User: What surface does this minibinder cover on its target, a polymerase beta nucleotidyltransferase domain-containing protein from Bacteroidales?

Target: MYGLTDNELEKLCNLFRKHEEIEQAVLYGSRAKGNFKPFSDIDITLMGDRLTYNTLSSLSDEIDDLLLPYSVDLSIYGKLKNADLLEHIHRMGIPIFSRPSN

Starting binder: NEEEGLSPEERRYLRRRRKRKELDRIREEVVRKALEKGGVSFREFLRMLLREIPKSEVKFTREDVRDYIGSPSFLRRVLFRARVLRAMLRQ

Modelled complex:
């Protein structure tokens, strides 16, 4: 799925679940468009009112320990300013994690 | 400069991300060159990589490079990239 195994996706989602400030994670970029190469980055933007860049730093370290063969590139959706990027995320973005309302 | 008007925390994170992306680009080029030579030892690969990094217009500290090469996933990604390229060359 998007060039990820189900196991790899589940590992990422488990890490997102651990960080309560993450409300949603949305996949974008070449993997969401379907024009990716095996070595393409996994571009993920995170949503949540309490997200900080300390969250992203911690999460990046945890992802590195998963030993994935490709890089995961993280951003905070609410901090993105590039209009073309935001339009792409809105049109092609794929929700891969959503926190239950309860 | 895209960093203007950003919080110090945001600026630090984005600068590290930019450096990582450039190091990834350099790593991919060195993997390709190593395969064109018929493969090289890991020690020779590191020597090739360390030789190429200073040629970039992006400035790296010694700590930047040490953190990159010392990351848990570094070797995994080098081997994965080499495997993909080797498969492509056999077509």
């Amino acid at each position: 799925m998007y060039g990820l195994t189900d196991n790899e996706l589940e590992k990422l989602c488990n890490l997102f679940r651990k960080h309560e400030e993450i409300e949603q994670a949305v996949l974008y970029g070449s993997r969401a468009k379907g024009n990716f190469k095996p070595f393409s980055d996994i571009d993920i933007t995170l949503m949540g009112d309490r997200l900080t860049y300390n969250t992203l730093s911690s999460l990046s370290d945890e992802i590195d320990d998963l030993l994935l063969p490709y890089s995961v590139d993280l951003s905070i959706y609410g901090k993105l300013k590039n209009a073309d990027l935001l339009e792409h995320i809105h049109r092609m973005g794929i929700p891969i994690f959503s926190r239950p309302s309860n | 400069n895209e960093e203007e008007g950003l919080s110090p925390e945001e600026r630090r994170y984005l600068r590290r991300r930019r450096k990582r992306k450039e190091l990834d680009r350099i790593r991919e080029e060195v993997v390709r060159k190593a395969l064109e030579k018929g493969g090289v030892s890991f020690r020779e690969f590191l020597r090739m990589l360390l030789r190429e990094i200073p040629k970039s217009e992006v400035k790296f500290t010694r700590e930047d490079v040490r953190d990159y090469i010392g990351s848990p996933s570094f070797l995994r990604r080098v081997l994965f990239r080499a495997r993909v390229l080797r498969a492509m060359l056999r077509q």

Advisor: It covers an acidic stretch flanked by aromatic and nonpolar patches. Binder helix 1 runs from the target's Y53 and L56 toward its D73 and D41. Binder helix 4 and the preceding loop reach from the target's D64 across loops bearing P69, P38 and F39. All structures and outcomes here are computed, and none is confirmed by experiment. Each mutant is built from and compared with the incumbent, the best design so far.

User: What happens with R77D in the binder?

Advisor: Predicted binding is far weaker. On helix 4, R77 lies against the target's P69, Y70 and S71, hydrogen bonding to S71 and the backbone of L68 and Y70. Aspartate is short and cannot donate such bonds, a likely reason, though the mutant has no reliable pose to inspect.

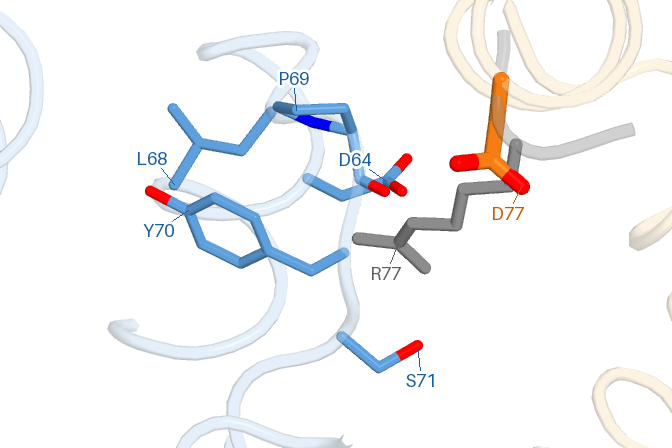
R77D, with the old side chain gray, the new one orange, and target residues D64, L68, P69, Y70 and S71 blue. Each close-up shows one of several predicted models, with close polar atoms joined by dashes; a bond that most other predictions lack is treated as absent in the text.

User: And E10L?

Advisor: It ranks lower. E10, on helix 1, rests against the target's Y53 and hydrogen bonds to it. Leucine has no polar group to offer, which may matter, but where this mutant sits is uncertain.

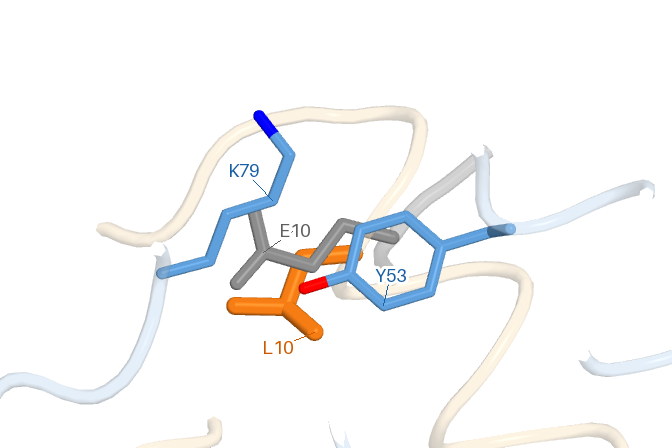
E10L beside target residues Y53 and K79.

User: How does R77W fare?

Advisor: Predicted affinity decreases sharply, and no dependable arrangement emerges. Tryptophan has bulk and a hydrogen bond donor, but its rigid rings probably cannot follow arginine's path along the target loop.

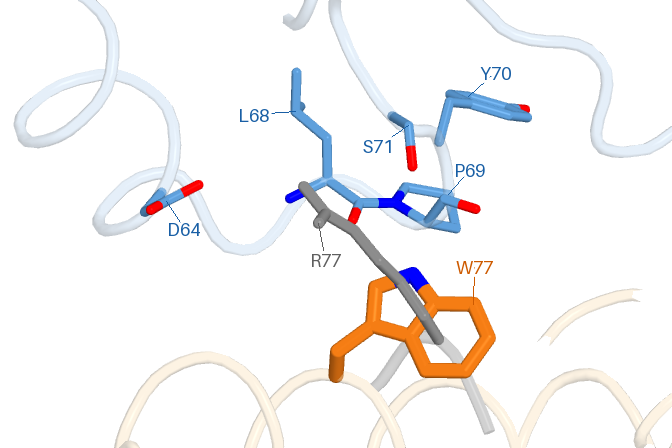
R77W with the target's D64 and L68 through S71.

User: What about R77F?

Advisor: This mutant is predicted to bind worse, though the drop is smaller than with aspartate or tryptophan. Its placement is too uncertain to explain that difference. All three replacements lack arginine's flexible reach and positive, hydrogen-bonding tip, which plausibly suit the target's backbone carbonyls.

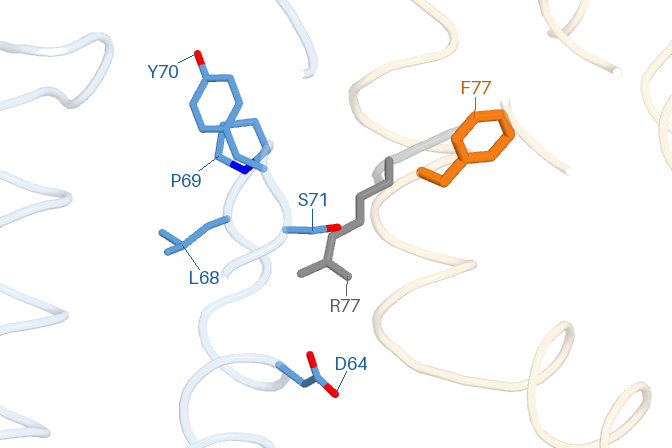
R77F near target residues L68, P69, Y70 and S71.

User: What does Y13M do?

Advisor: It is predicted to diminish binding greatly. Y13 on helix 1 nestles against the target's Y53 and L56 and hydrogen bonds to the backbone of L74. Methionine remains hydrophobic but has neither ring nor hydroxyl. That loss may be why the binder finds no convincing position.

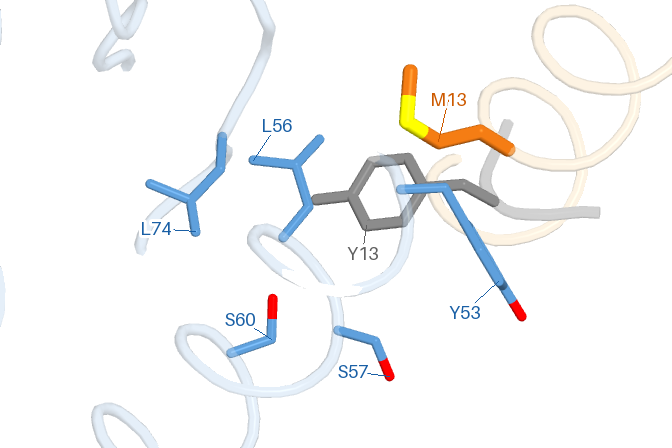
Y13M among target residues Y53, L56, S57, S60 and L74.

User: And E9W?

Advisor: The mutant ranks lower. E9, early in helix 1, touches the target's Y53 and hydrogen bonds to the backbone of Y53 and N54. A carboxylate suits the exposed amides near the start of a target helix, and tryptophan cannot accept those bonds. This is an inference, since the new contacts are unresolved.

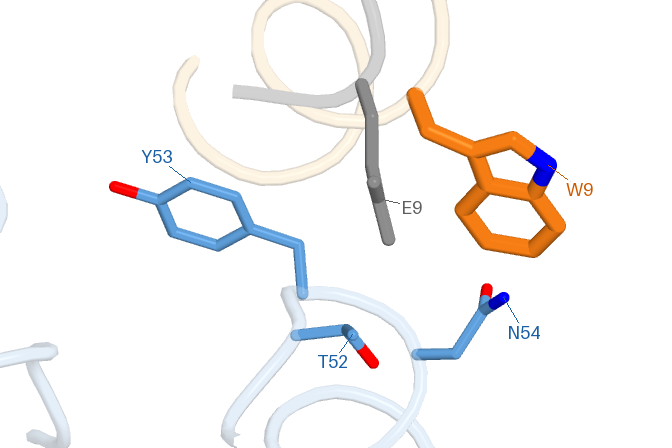
E9W alongside the target's T52, Y53 and N54.

User: How does S73Y compare?

Advisor: Predicted binding is weaker, so the starting design is still the incumbent. S73 on helix 4 hydrogen bonds to the target's D64. Tyrosine also has a hydroxyl, but holds it much farther out and may crowd a close approach. No trustworthy pose is available to check that.

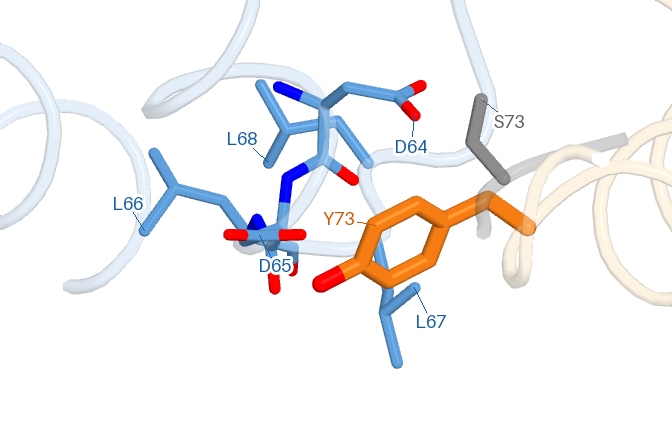
S73Y laid onto the earlier design's pose, with target residues D64 through L68.

User: What happens with R32E?

Advisor: Predicted affinity increases, and this mutant becomes the incumbent. Neither residue at this helix 1 position keeps in contact with the target, so the contacts do not explain the gain. Reversing a charge might ease repulsion within the arginine-rich binder.

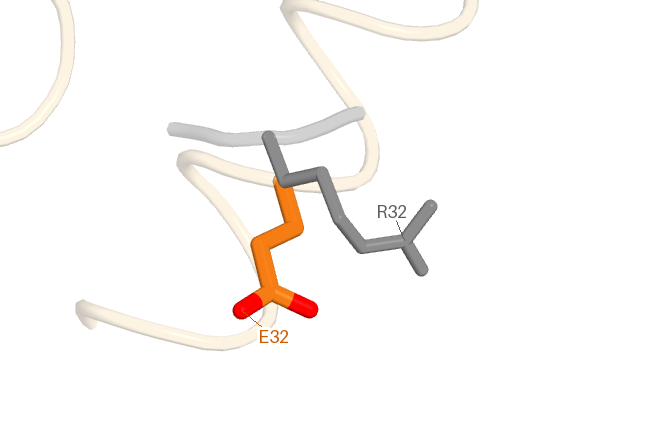
R32E, with no target residue close enough to draw.

User: With R32E carried forward, what does Y13I do?

Advisor: It ranks far lower. In the incumbent, Y13 fits against the target's Y53, L56 and S57 and still bonds to the L74 backbone. The mutant cannot be placed reliably, but short, branched isoleucine presumably fills that space poorly, and its side chain cannot hydrogen bond.

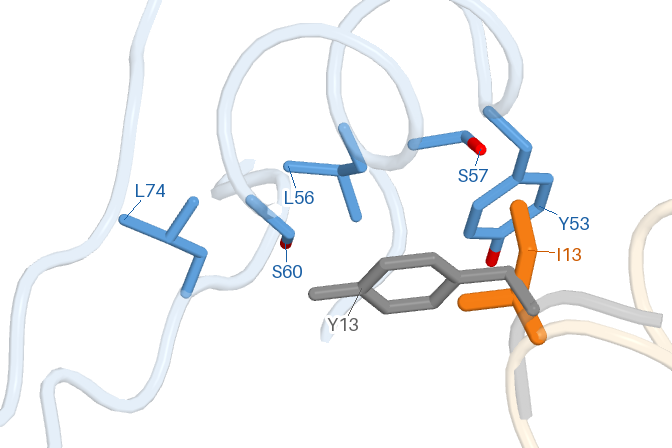
Y13I with target residues Y53, L56, S57 and L74.

User: And R16H?

Advisor: Predicted binding is about the same, and the substitution is not kept. The incumbent's R16, on helix 1, forms a salt bridge with the target's D61, while histidine has no lasting partner. That bridge seems to contribute little.

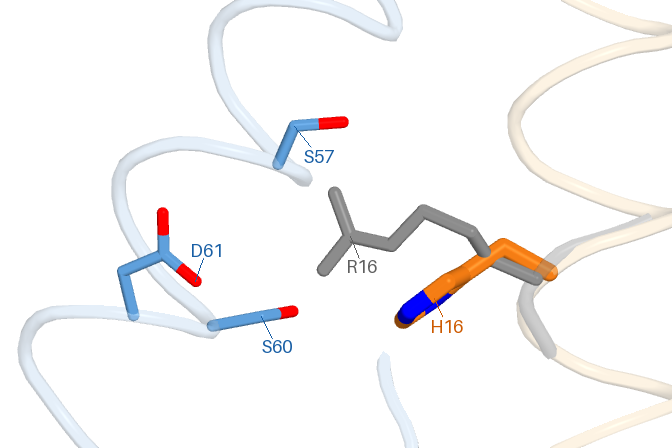
R16H near the target's S57, S60 and D61.

User: What about Y13R?

Advisor: It is predicted to bind far worse, with no well-defined pose. Arginine is long and donates hydrogen bonds, yet apparently cannot replace an aromatic ring against the target's Y53 and L56. Together with methionine and isoleucine, it suggests that this site favors tyrosine's combination of shape and hydroxyl.

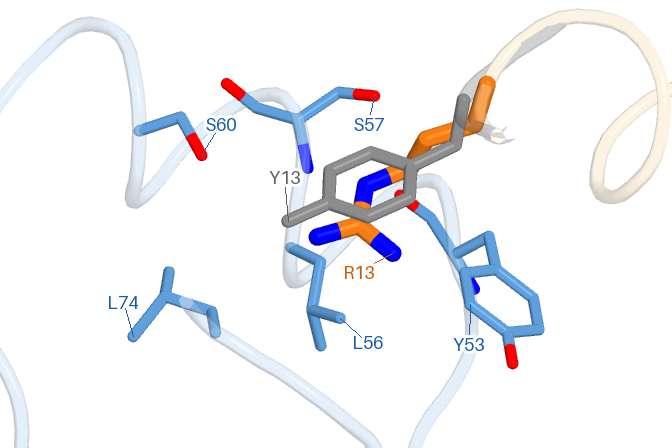
Y13R laid onto the earlier design's pose, beside target residues Y53, L56, S57 and L74.

User: How does R16M fare?

Advisor: It ranks about level with the incumbent, which stays. Methionine gives up the bridge to the target's D61 and gains no persistent contact. Exposed ion pairs compete with water, which could explain why this one is so easily spared.

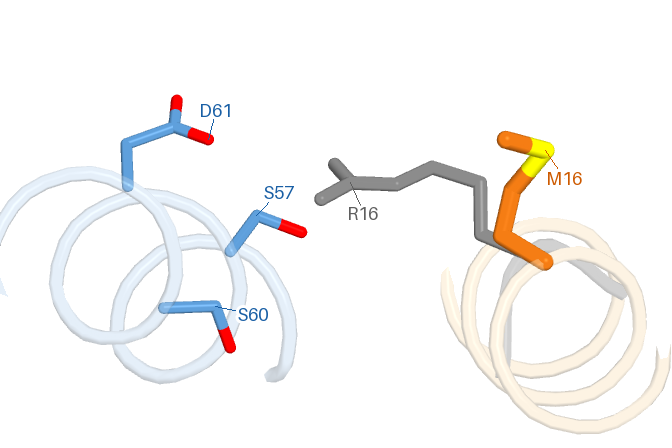
R16M with target residues S57, S60 and D61.

User: What does E10Y do?

Advisor: Predicted affinity decreases. In the incumbent, E10 lies against the target's Y53 and pairs with its K79. Tyrosine instead contacts the target's L56, I76 and K79 and hydrogen bonds to the I76 backbone. Nearby, binder L6, E9 and Y13 gain contacts with target K79, Y53 and S60, respectively.

Farther along helix 1, however, the salt bridges from binder R17 to target D73 and binder K21 to target D41 disappear. The new packing probably does not repay the lost charge pairing.

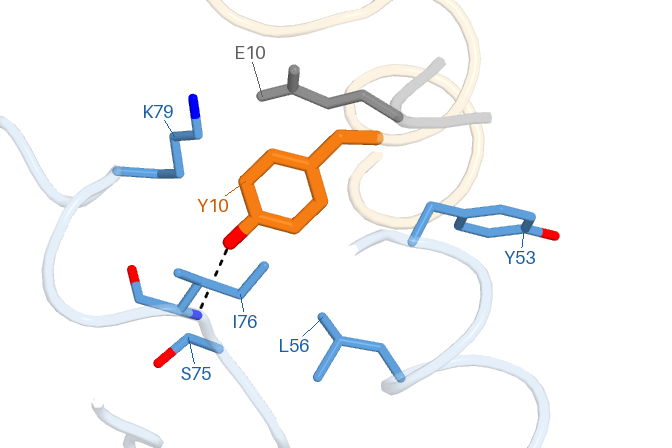
E10Y among the target's Y53, L56, I76 and K79.

User: And R81W?

Advisor: This substitution is predicted to diminish binding. Both side chains lean from helix 4 onto the target's F39, but their neighbors change. Binder S73 gains contact with target L67, while binder R77 forms a salt bridge with target D64 and leaves Y70. Either that rearrangement or the lost charge could be responsible.

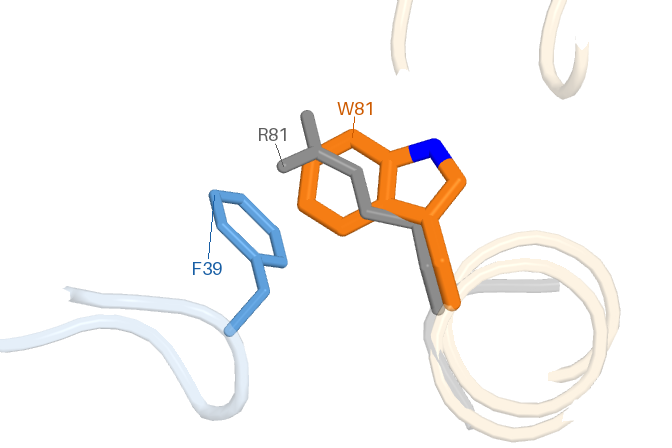
R81W next to the target's F39.

User: How does R16K compare?

Advisor: Predicted affinity is essentially unchanged, so arginine stays. Lysine preserves the charge without holding on to the target's D61. As with histidine and methionine, the bridge appears dispensable.

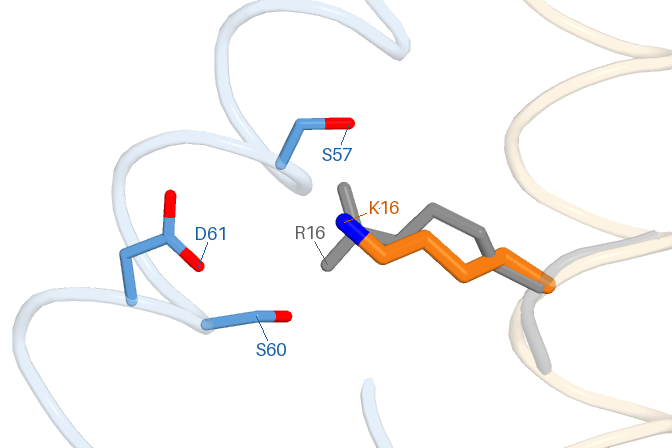
R16K beside target residues S57, S60 and D61.

User: What happens with K19L?

Advisor: It is predicted to bind better and joins R32E in the incumbent. Position 19 on helix 1 has no stable target contact before or after, but neighboring R20 gains a salt bridge with the target's D41. Leucine favors helices and removes a charge from a very basic stretch, so it may help position that neighbor.

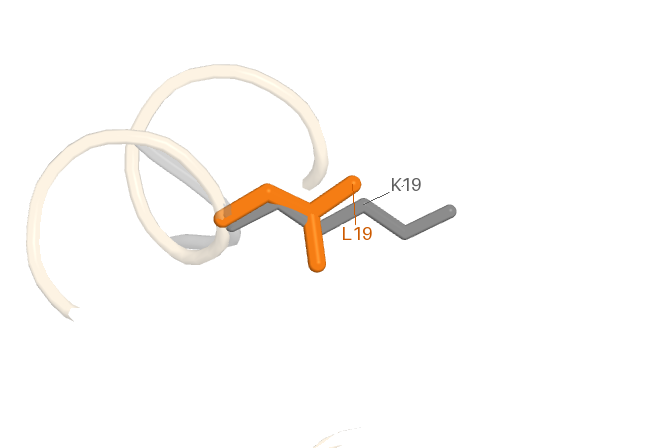
K19L, with no target residue within drawing range.

User: And V58E?

Advisor: Predicted binding holds about steady, and the substitution is left behind. Neither valine nor glutamate in this binder loop engages the target consistently. Simply making the binder more negative does not seem to be enough.

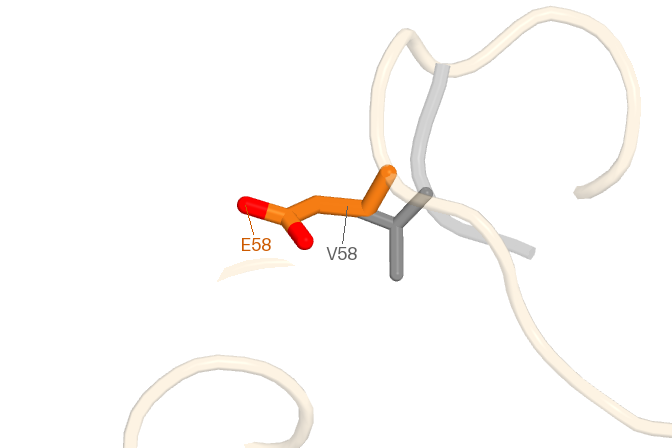
V58E, with no target residue near enough to show.

User: What does R27Q do?

Advisor: It is predicted to boost binding greatly, making this mutant the incumbent. Neither residue at this helix 1 position maintains a target contact, so the effect appears indirect. Adjacent E28 gains a salt bridge with the target's K37, and binder S71 and the backbone of binder S73 gain hydrogen bonds to the target's D64.

Meanwhile, binder R77 loses its bonds to the target's L68 and Y70 backbone and its packing against target S71. The binder may be settling into a more favorable position, though no single contact can take the credit.

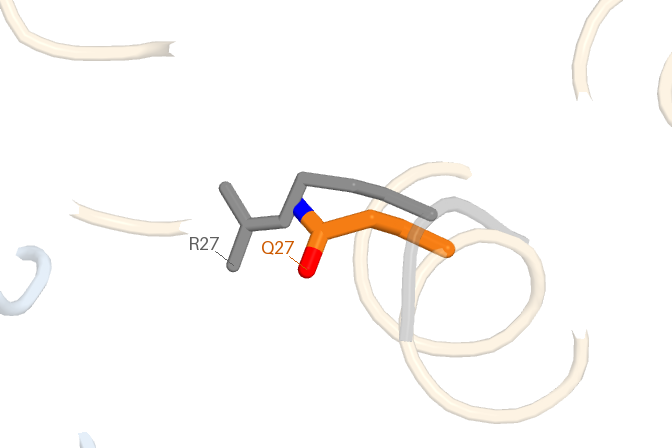
R27Q, with no target residue close enough to appear.

User: Which design ranks highest overall?

Advisor: The one carrying K19L, R27Q and R32E, whose predicted binding is far stronger than that of the start.

Final binder: NEEEGLSPEERRYLRRRRLRKELDRIQEEVVEKALEKGGVSFREFLRMLLREIPKSEVKFTREDVRDYIGSPSFLRRVLFRARVLRAMLRQ

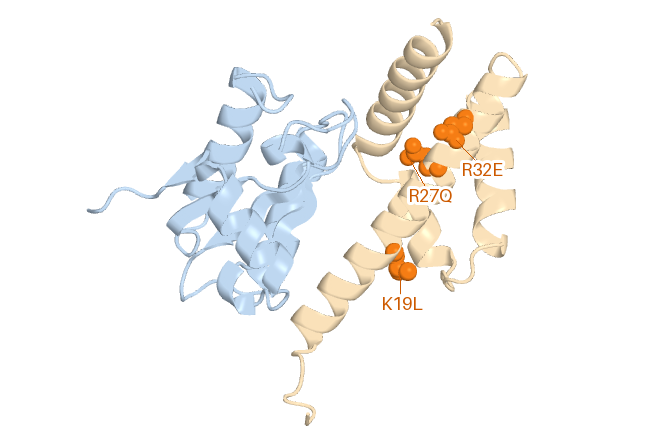
The whole final complex, with the target pale blue, the binder pale orange and the side chains that differ from the start as orange spheres.

User: What does this target want from a binder?

Advisor: On helix 1, the predictions favor tyrosine at 13, lying against the target's Y53, L56 and S57 and bonding to the L74 backbone. They favor glutamate at 9 and 10 over the hydrophobic and aromatic replacements tried, next to the target's N54, Y53 and K79. Basic binder residues R17, R20 and K21 meet the acidic patch at target D41 and D73, and binder E28 pairs with target K37, although those positions are untested by substitution. Binder position 16 is tolerant.

On helix 4, they favor a small hydrogen-bonding serine at 73 facing the target's D64, arginine at 77 along its P69 and Y70, and arginine at 81 against its F39. Because R77 loses its backbone bonds in the final design, its reach and charge may matter more than those particular bonds. Binder F80, V84 and L85, also untested, supply nonpolar packing around the target's P38 and F39.

The predictions argue most strongly against replacing binder Y13 or R77, and also against adding aromatic bulk at 9, 10, 73 or 81. They favor keeping those contact residues while replacing the basic side chains at 19, 27 and 32, off the interface, with leucine, glutamine and glutamate, respectively.